# Designing a minibinder against an SRPBCC family protein

The target was an SRPBCC family protein from Cyanobacteriota.

Target sequence: MDLLFSDETGKSNDQLGAVEGLPPGELQAVEITTKAEGRSRLLTASITVPRALEQVWQVLTDYEALADFIPNLAESNLSHDSQGRILLEQVGSQNVLFLNFSARVVLLMEEHYPNEIRFEMQEGDFQEFRGCWQLDPEAEGSRLTYRLQVLPKRLTPVIAIERCLKRELSANLLAVRQQVCERYPTS

Starting binder: MSEKDKKMVSDLVAKGKEYKKEGRDGEIFQALVYKTLEENHEDPEEREAMYRIIVLLLIDEILEEQ

Backbone model:
């Protein structure tokens, strides 16, 4: 949801500066691909993180704190359903020329520690929205992969959604990497 | 979406890009969008859907030009 927004004021985005612990100037920190099936989009993005996958897990599962650092994420509210399953309500919000675009999802989260967090929209502003975060160990840290299958509502311009999602997803992965590095500094 | 709706959306997106490029008053553009939607769609749910498309396209095209 937050992938559709940018903050016209720019204030919440000022903290996306250089990521601690990464080589300066690496141009392809985020690898991203898109596959189209009709109006449905499957996006896959990955980034290396110079920290143990368990540390990345802690940042990703600190669900309500996600709104503190993910660009354009206005709300990330944790609750549980009647069966005790994890529900995460997220609201992305963005302004342009005094017009507001916001979108809401309620995600059912399934944690498979330490390697996978699955999510699937139960209600919200898409027709389908599901995917996962995946964490894999690497010699000097971990690899964080995000997979999203999204079907926009019928009238939504699919090409515009695809481009917006790719831009936002790159920013989000960089923000996660930066947050992990800041939360778990190397001495 | 009807051809009339496509033209309305395209025209508003182009106008919004002009407002942004020229630094014009965004509140005036906001009012134009609401007025145009009210004149073209009586159903509030249809207006909201068109509004969201217009704003999404503005965001996309403004960022694409950067």

Nothing here was measured; every structure and outcome is a prediction.

## Round 1: p.Leu57Tyr/p.Leu58Ile

The prediction for p.Leu57Tyr/p.Leu58Ile was a far worse binder. In the binder's third helix, Tyr57 kept leucine's contact with target Pro157 and added Ala160, while position 58 still only grazed target Val96 and Leu99. These contacts did not explain the drop.

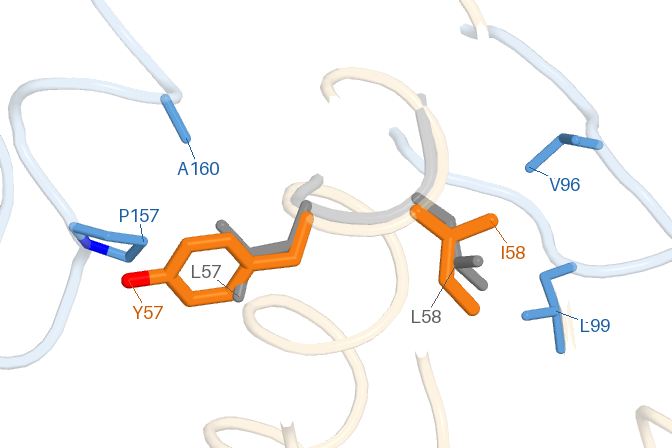
The p.Leu57Tyr/p.Leu58Ile swaps (old side chains gray, new orange) beside target Val96, Leu99, Pro157 and Ala160 (blue). Here and below, any dashes link polar atoms that lie close in one sampled model; a bond that most other predictions lack is treated as absent in the text.

## Round 2: p.Asp60Gly

With p.Asp60Gly, predicted binding weakened. Binder Asp60 had rested on target Ala160 and formed salt bridges with Arg163 and Arg167; glycine only brushed Arg163 and Cys164. Losing those contacts may have mattered, as may glycine's tendency to destabilize helices.

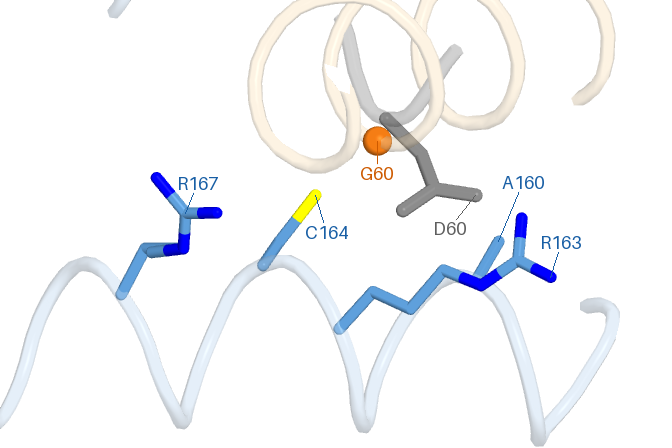
The p.Asp60Gly swap near target Ala160, Arg163 and Arg167.

## Round 3: p.Ala49Glu/p.Leu56Lys/p.Leu57Val

The modelled grip of p.Ala49Glu/p.Leu56Lys/p.Leu57Val loosened greatly, and the binder could not be placed reliably. Its Ala49 had lacked a stable contact, Leu57 had met target Pro157, and Leu56 had lain against Ala160 and Ile161. Putting lysine's charge on that nonpolar patch was a plausible, unisolated cause.

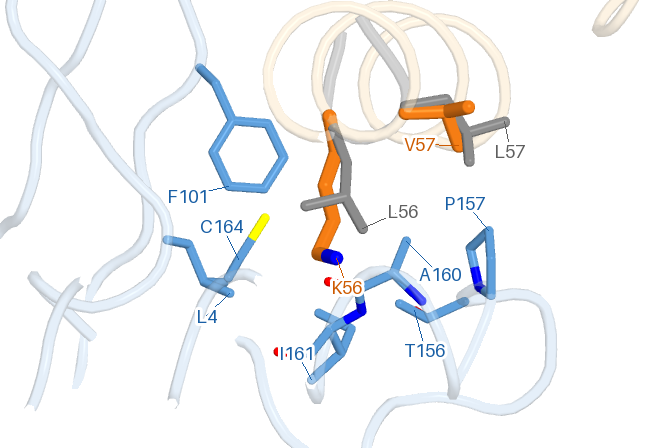
The p.Leu56Lys/p.Leu57Val swaps, overlaid on the earlier pose, near target Pro157, Ala160 and Ile161.

## Round 4: p.Ala49Phe

By the model's reckoning, p.Ala49Phe bound about as well as the starting design, which remained the best design so far. Unlike alanine, the ring reached target Arg154, which also formed a salt bridge with binder Glu46. Binder Ile53 lost target Leu155, perhaps offsetting these gains.

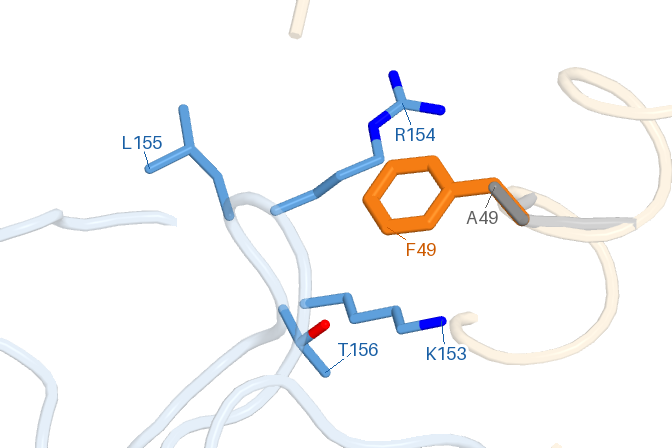
The p.Ala49Phe swap near target Arg154 and Leu155, with the old binder overlaid on the new pose.

## Round 5: p.Val55Thr/p.Asp60Ser

The forecast for p.Val55Thr/p.Asp60Ser was a better binder, and both swaps were carried forward. Binder Thr55, shaped like valine but polar, kept target Leu99 and Phe101 and added Asn100. Ser60 gave up aspartate's salt bridges but lay against target Ala160 and Arg163, while binder Ile59 and Leu63 gained target Cys164. Closer helix packing may have outweighed the lost charge pairs, though neither swap was tested alone.

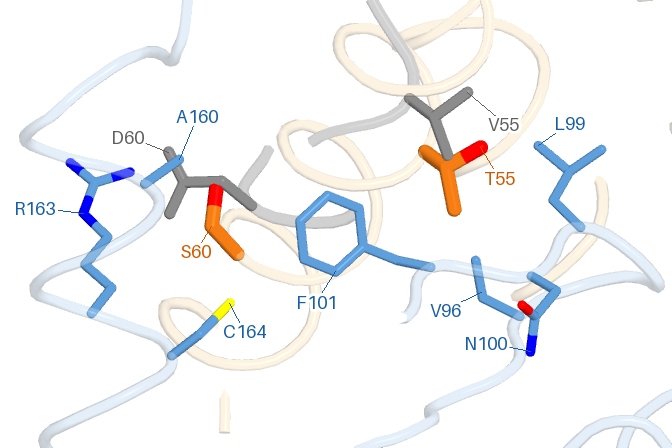
The p.Val55Thr/p.Asp60Ser swaps near target Leu99, Asn100, Phe101, Ala160 and Arg163.

## Round 6: p.Ile53Met/p.Ser60Ile/p.Glu64Asp

With p.Ile53Met/p.Ser60Ile/p.Glu64Asp, computed binding weakened sharply. Binder Met53 added target Leu155 to its Pro157 contact, and the shorter Asp64 kept its salt bridge with target Arg163 but no longer lay against it. Ile60 reached target Cys164 while binder Ile59 and Leu63 lost it, suggesting that extra bulk may have pushed the helix away.

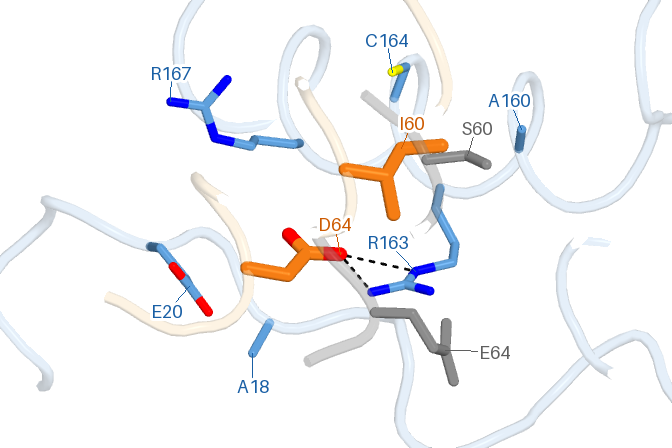
The p.Ser60Ile/p.Glu64Asp swaps near target Ala160, Arg163 and Cys164.

## Round 7: p.Phe29Ala/p.Gln30Arg/p.Glu64Gly

The predicted hold of p.Phe29Ala/p.Gln30Arg/p.Glu64Gly slackened greatly, leaving its position uncertain. In the binder's second helix, Phe29 had covered target Leu97 and Leu99, and Gln30 had hydrogen-bonded to the Phe98 backbone. Disturbing both probably undermined the hold on this loop, though binder Glu64's pairing with target Arg163 was removed too.

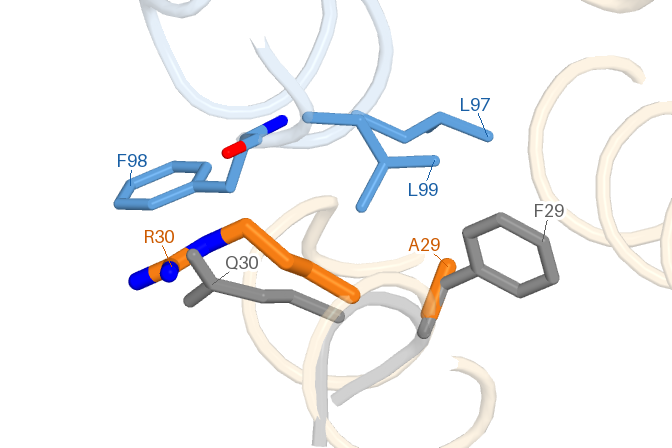
The p.Phe29Ala/p.Gln30Arg swaps, overlaid on the earlier pose, near target Leu97, Phe98 and Leu99.

## Round 8: p.Lys20Glu/p.Phe29Tyr/p.Glu61Arg

The model rated p.Lys20Glu/p.Phe29Tyr/p.Glu61Arg a weaker binder than the best design so far. Binder Tyr29 kept target Leu97 and Leu99 but brought a hydroxyl to these greasy neighbours. Positions 20 and 61 lost faint contacts with target Glu8 and Arg163, respectively, and each now matched its former partner's charge, so repulsion may have contributed.

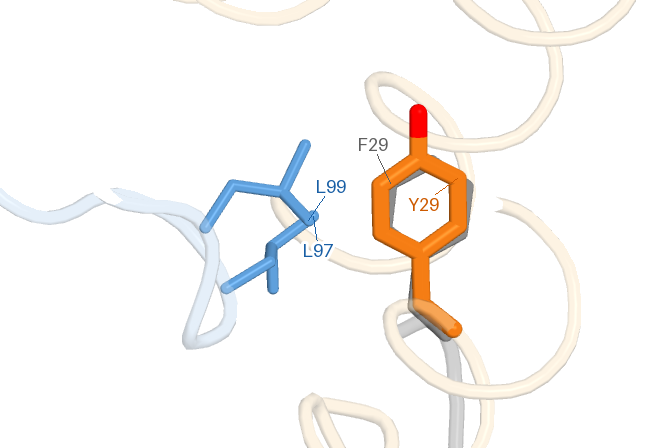
The p.Phe29Tyr swap beside target Leu97 and Leu99.

## Round 9: p.Ile53Phe

The prediction for p.Ile53Phe was a worse binder. In the third helix, the ring kept isoleucine's contact with target Pro157 and added Leu155 and Thr156. Touching more of this loop did not help, perhaps because a larger side chain fitted it less comfortably.

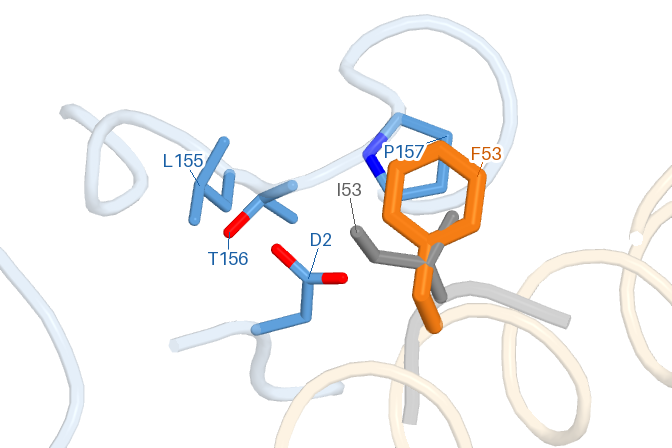
The p.Ile53Phe swap beside target Leu155, Thr156 and Pro157.

## Round 10: p.Ile28Pro

With p.Ile28Pro, predicted binding improved, and the swap was kept. Neither residue made a lasting target contact, although binder Ile53 regained target Leu155. The effect was presumably indirect: proline restricts the backbone and may have steadied the start of the second helix.

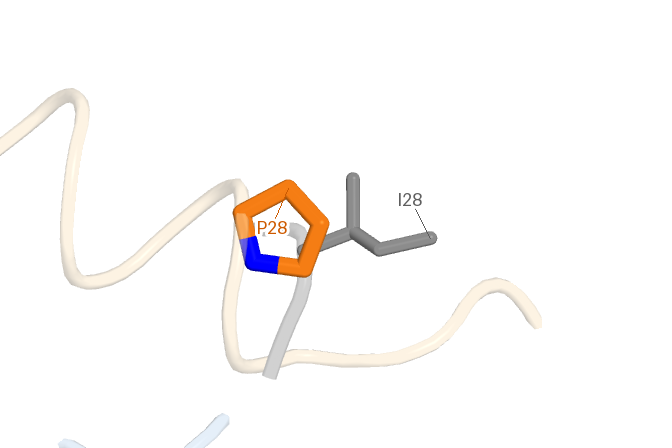
The p.Ile28Pro swap, with no target residue close enough to draw.

## Round 11: p.Glu61Gln/p.Glu64Leu

The modelled grip of p.Glu61Gln/p.Glu64Leu neither tightened nor loosened appreciably, and the swaps were not kept. Binder Gln61 lost a glancing contact with target Arg163, while Leu64 lay against that arginine without glutamate's salt bridge. The bridge therefore seemed dispensable.

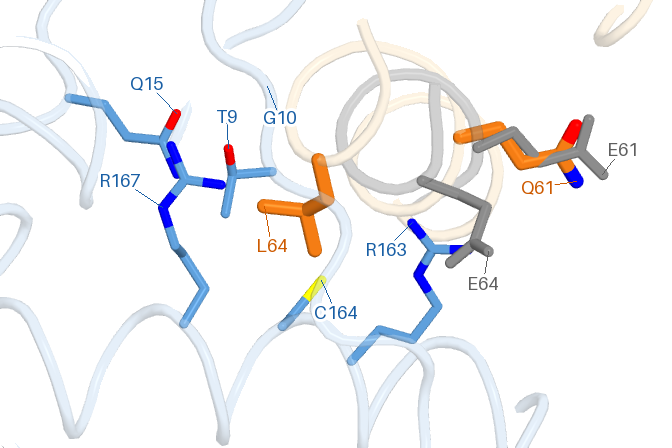
The p.Glu61Gln/p.Glu64Leu swaps near target Arg163 and Arg167, with the old binder overlaid on the new pose.

## Round 12: p.Leu58Pro

By the model's reckoning, p.Leu58Pro was a far weaker binder, with no dependable placement. Binder Leu58 had contacted target Val96 from the middle of the third helix. Proline cannot donate a backbone hydrogen bond and probably distorted this main binding helix.

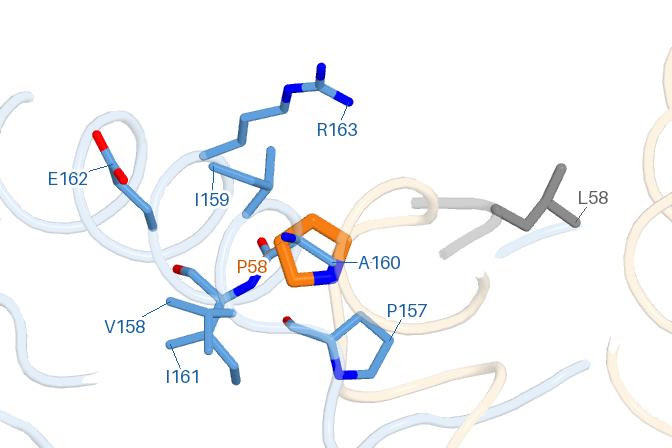
The p.Leu58Pro swap, overlaid on the earlier pose, with target residues Pro157 to Arg163.

## Round 13: p.Gly26Pro/p.Glu27Arg/p.Leu63Ile

The forecast for p.Gly26Pro/p.Glu27Arg/p.Leu63Ile was a better binder, and all three swaps were carried forward. Binder Pro26 settled against target Leu97 and Phe98, which glycine had only skimmed. Arg27 kept target Phe98, and Ile63 kept Cys164 and Arg167. Target Arg163 gained a hydrogen bond with binder Ser60 and a salt bridge with Glu61. Proline's added nonpolar surface may have helped, but its share was not isolated.

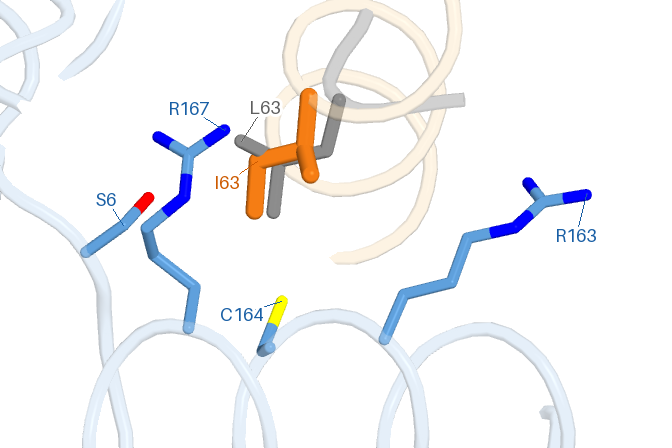
The p.Leu63Ile swap near target Arg163, Cys164 and Arg167.

## Round 14: p.Arg52Gln

With p.Arg52Gln, computed binding held about steady, and arginine stayed. Binder Gln52 preserved the contact with target Phe101 and the hydrogen bond to the Ser102 backbone, adding another to the Asn100 backbone. This strand apparently needed a hydrogen-bonding partner more than a positive charge.

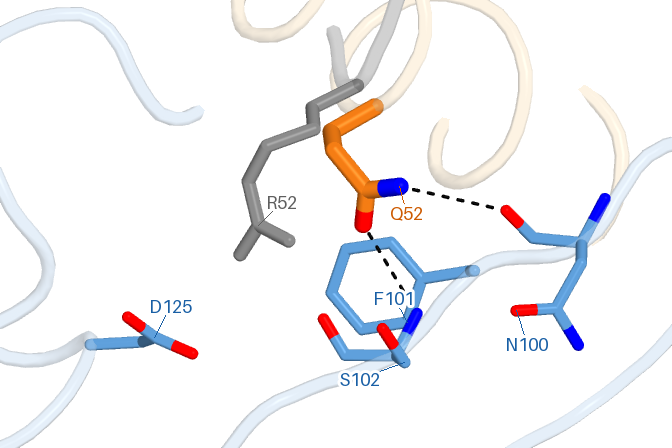
The p.Arg52Gln swap beside target Asn100, Phe101 and Ser102.

## Round 15: p.Arg27Asn/p.Leu58Gln

The predicted grip of p.Arg27Asn/p.Leu58Gln loosened greatly. Binder Asn27 still met target Phe98, and Gln58 still met Val96 and Leu97, but with a polar amide that may have suited them poorly. Elsewhere, binder Tyr19 lost target Leu97, and Glu61 lost its salt bridge with target Arg163.

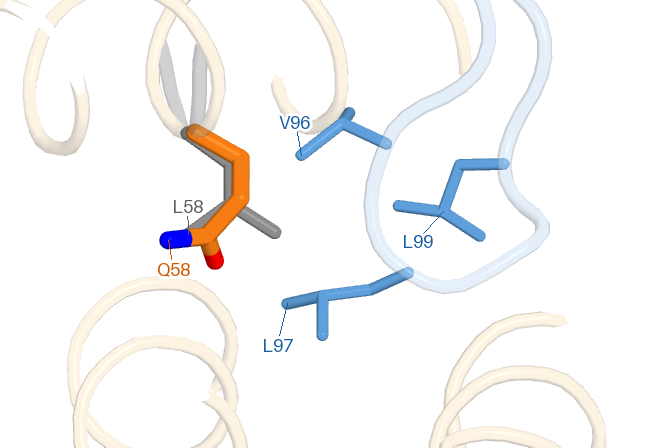
The p.Leu58Gln swap beside target Val96, Leu97 and Leu99.

## Round 16: p.Tyr51Leu/p.Arg52Tyr/p.Leu56Lys

The model judged p.Tyr51Leu/p.Arg52Tyr/p.Leu56Lys far weaker than the best design so far and could not settle on its position. Binder Tyr51 and Arg52 had hydrogen-bonded to the target backbone at Asn100 and Ser102, and Leu56 had nestled among target Phe101, Ala160 and Ile161. Lysine again came under suspicion, though disrupted hydrogen bonds could also account for the result.

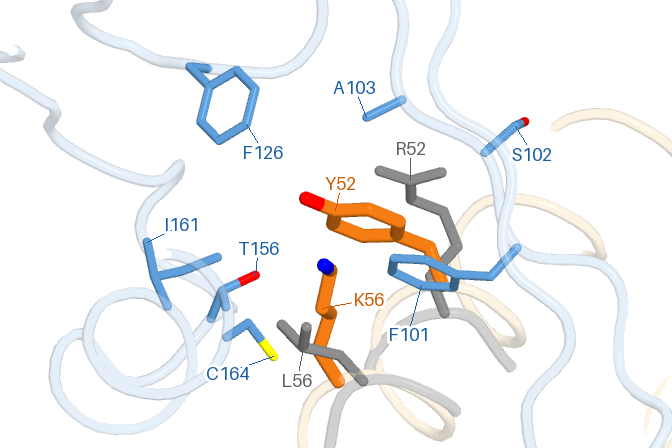
The p.Arg52Tyr/p.Leu56Lys swaps near target Phe101, Ser102 and Ile161.

## Round 17: p.Leu57Ala

The prediction for p.Leu57Ala was a roughly neutral change, and leucine was retained. Binder Ala57 gave up target Pro157 and only brushed Ala160, suggesting that leucine's contact had contributed little.

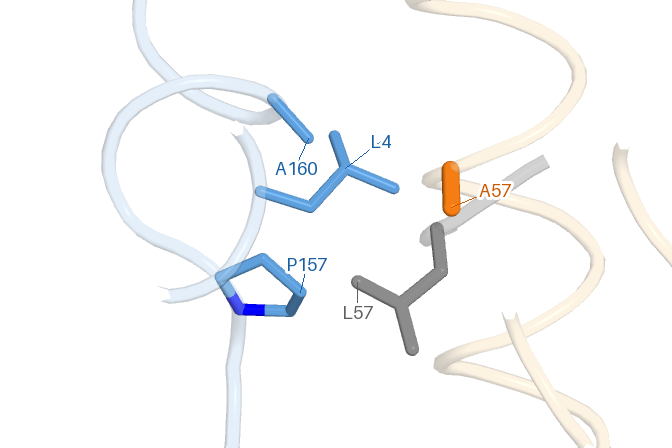
The p.Leu57Ala swap near target Pro157 and Ala160.

## The final design

The best design overall came from round 13 and carried p.Gly26Pro/p.Glu27Arg/p.Ile28Pro/p.Val55Thr/p.Asp60Ser/p.Leu63Ile. It was predicted to bind far better than the start, with a confidently modelled interface.

Final binder: MSEKDKKMVSDLVAKGKEYKKEGRDPRPFQALVYKTLEENHEDPEEREAMYRIITLLLISEIIEEQ

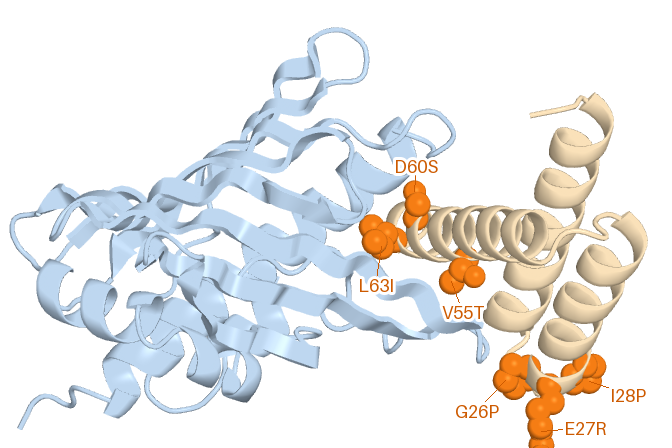
The final complex, with the target pale blue, the binder pale orange and the changed side chains as orange spheres.

## What this target wants

The predictions favored nonpolar cover for target Val96 to Leu99, supplied by binder Tyr19, Pro26, Phe29, Val33 and Leu58. They also favored keeping binder Gln30, Tyr51 and either arginine or glutamine at 52 as hydrogen-bond partners for the target backbone at Phe98, Asn100 and Ser102. Binder Thr55 lay against target Leu99 to Phe101.

Toward the target's helix, the favored binder had hydrophobic Leu56 against Ala160 and Ile161, Ile59 and Ile63 against Cys164, and a small polar Ser60 beside Arg163. Salt bridges to the target's arginines seemed less important, and binder positions 49 and 57 tolerated phenylalanine and alanine, respectively.

Proline was favored near the start of the binder's second helix but strongly disfavored at 58. The predictions also argued against phenylalanine at 53 and glycine at 60 and, less certainly because other swaps accompanied them, against lysine at 56, glutamine at 58, isoleucine at 60 and replacing Phe29.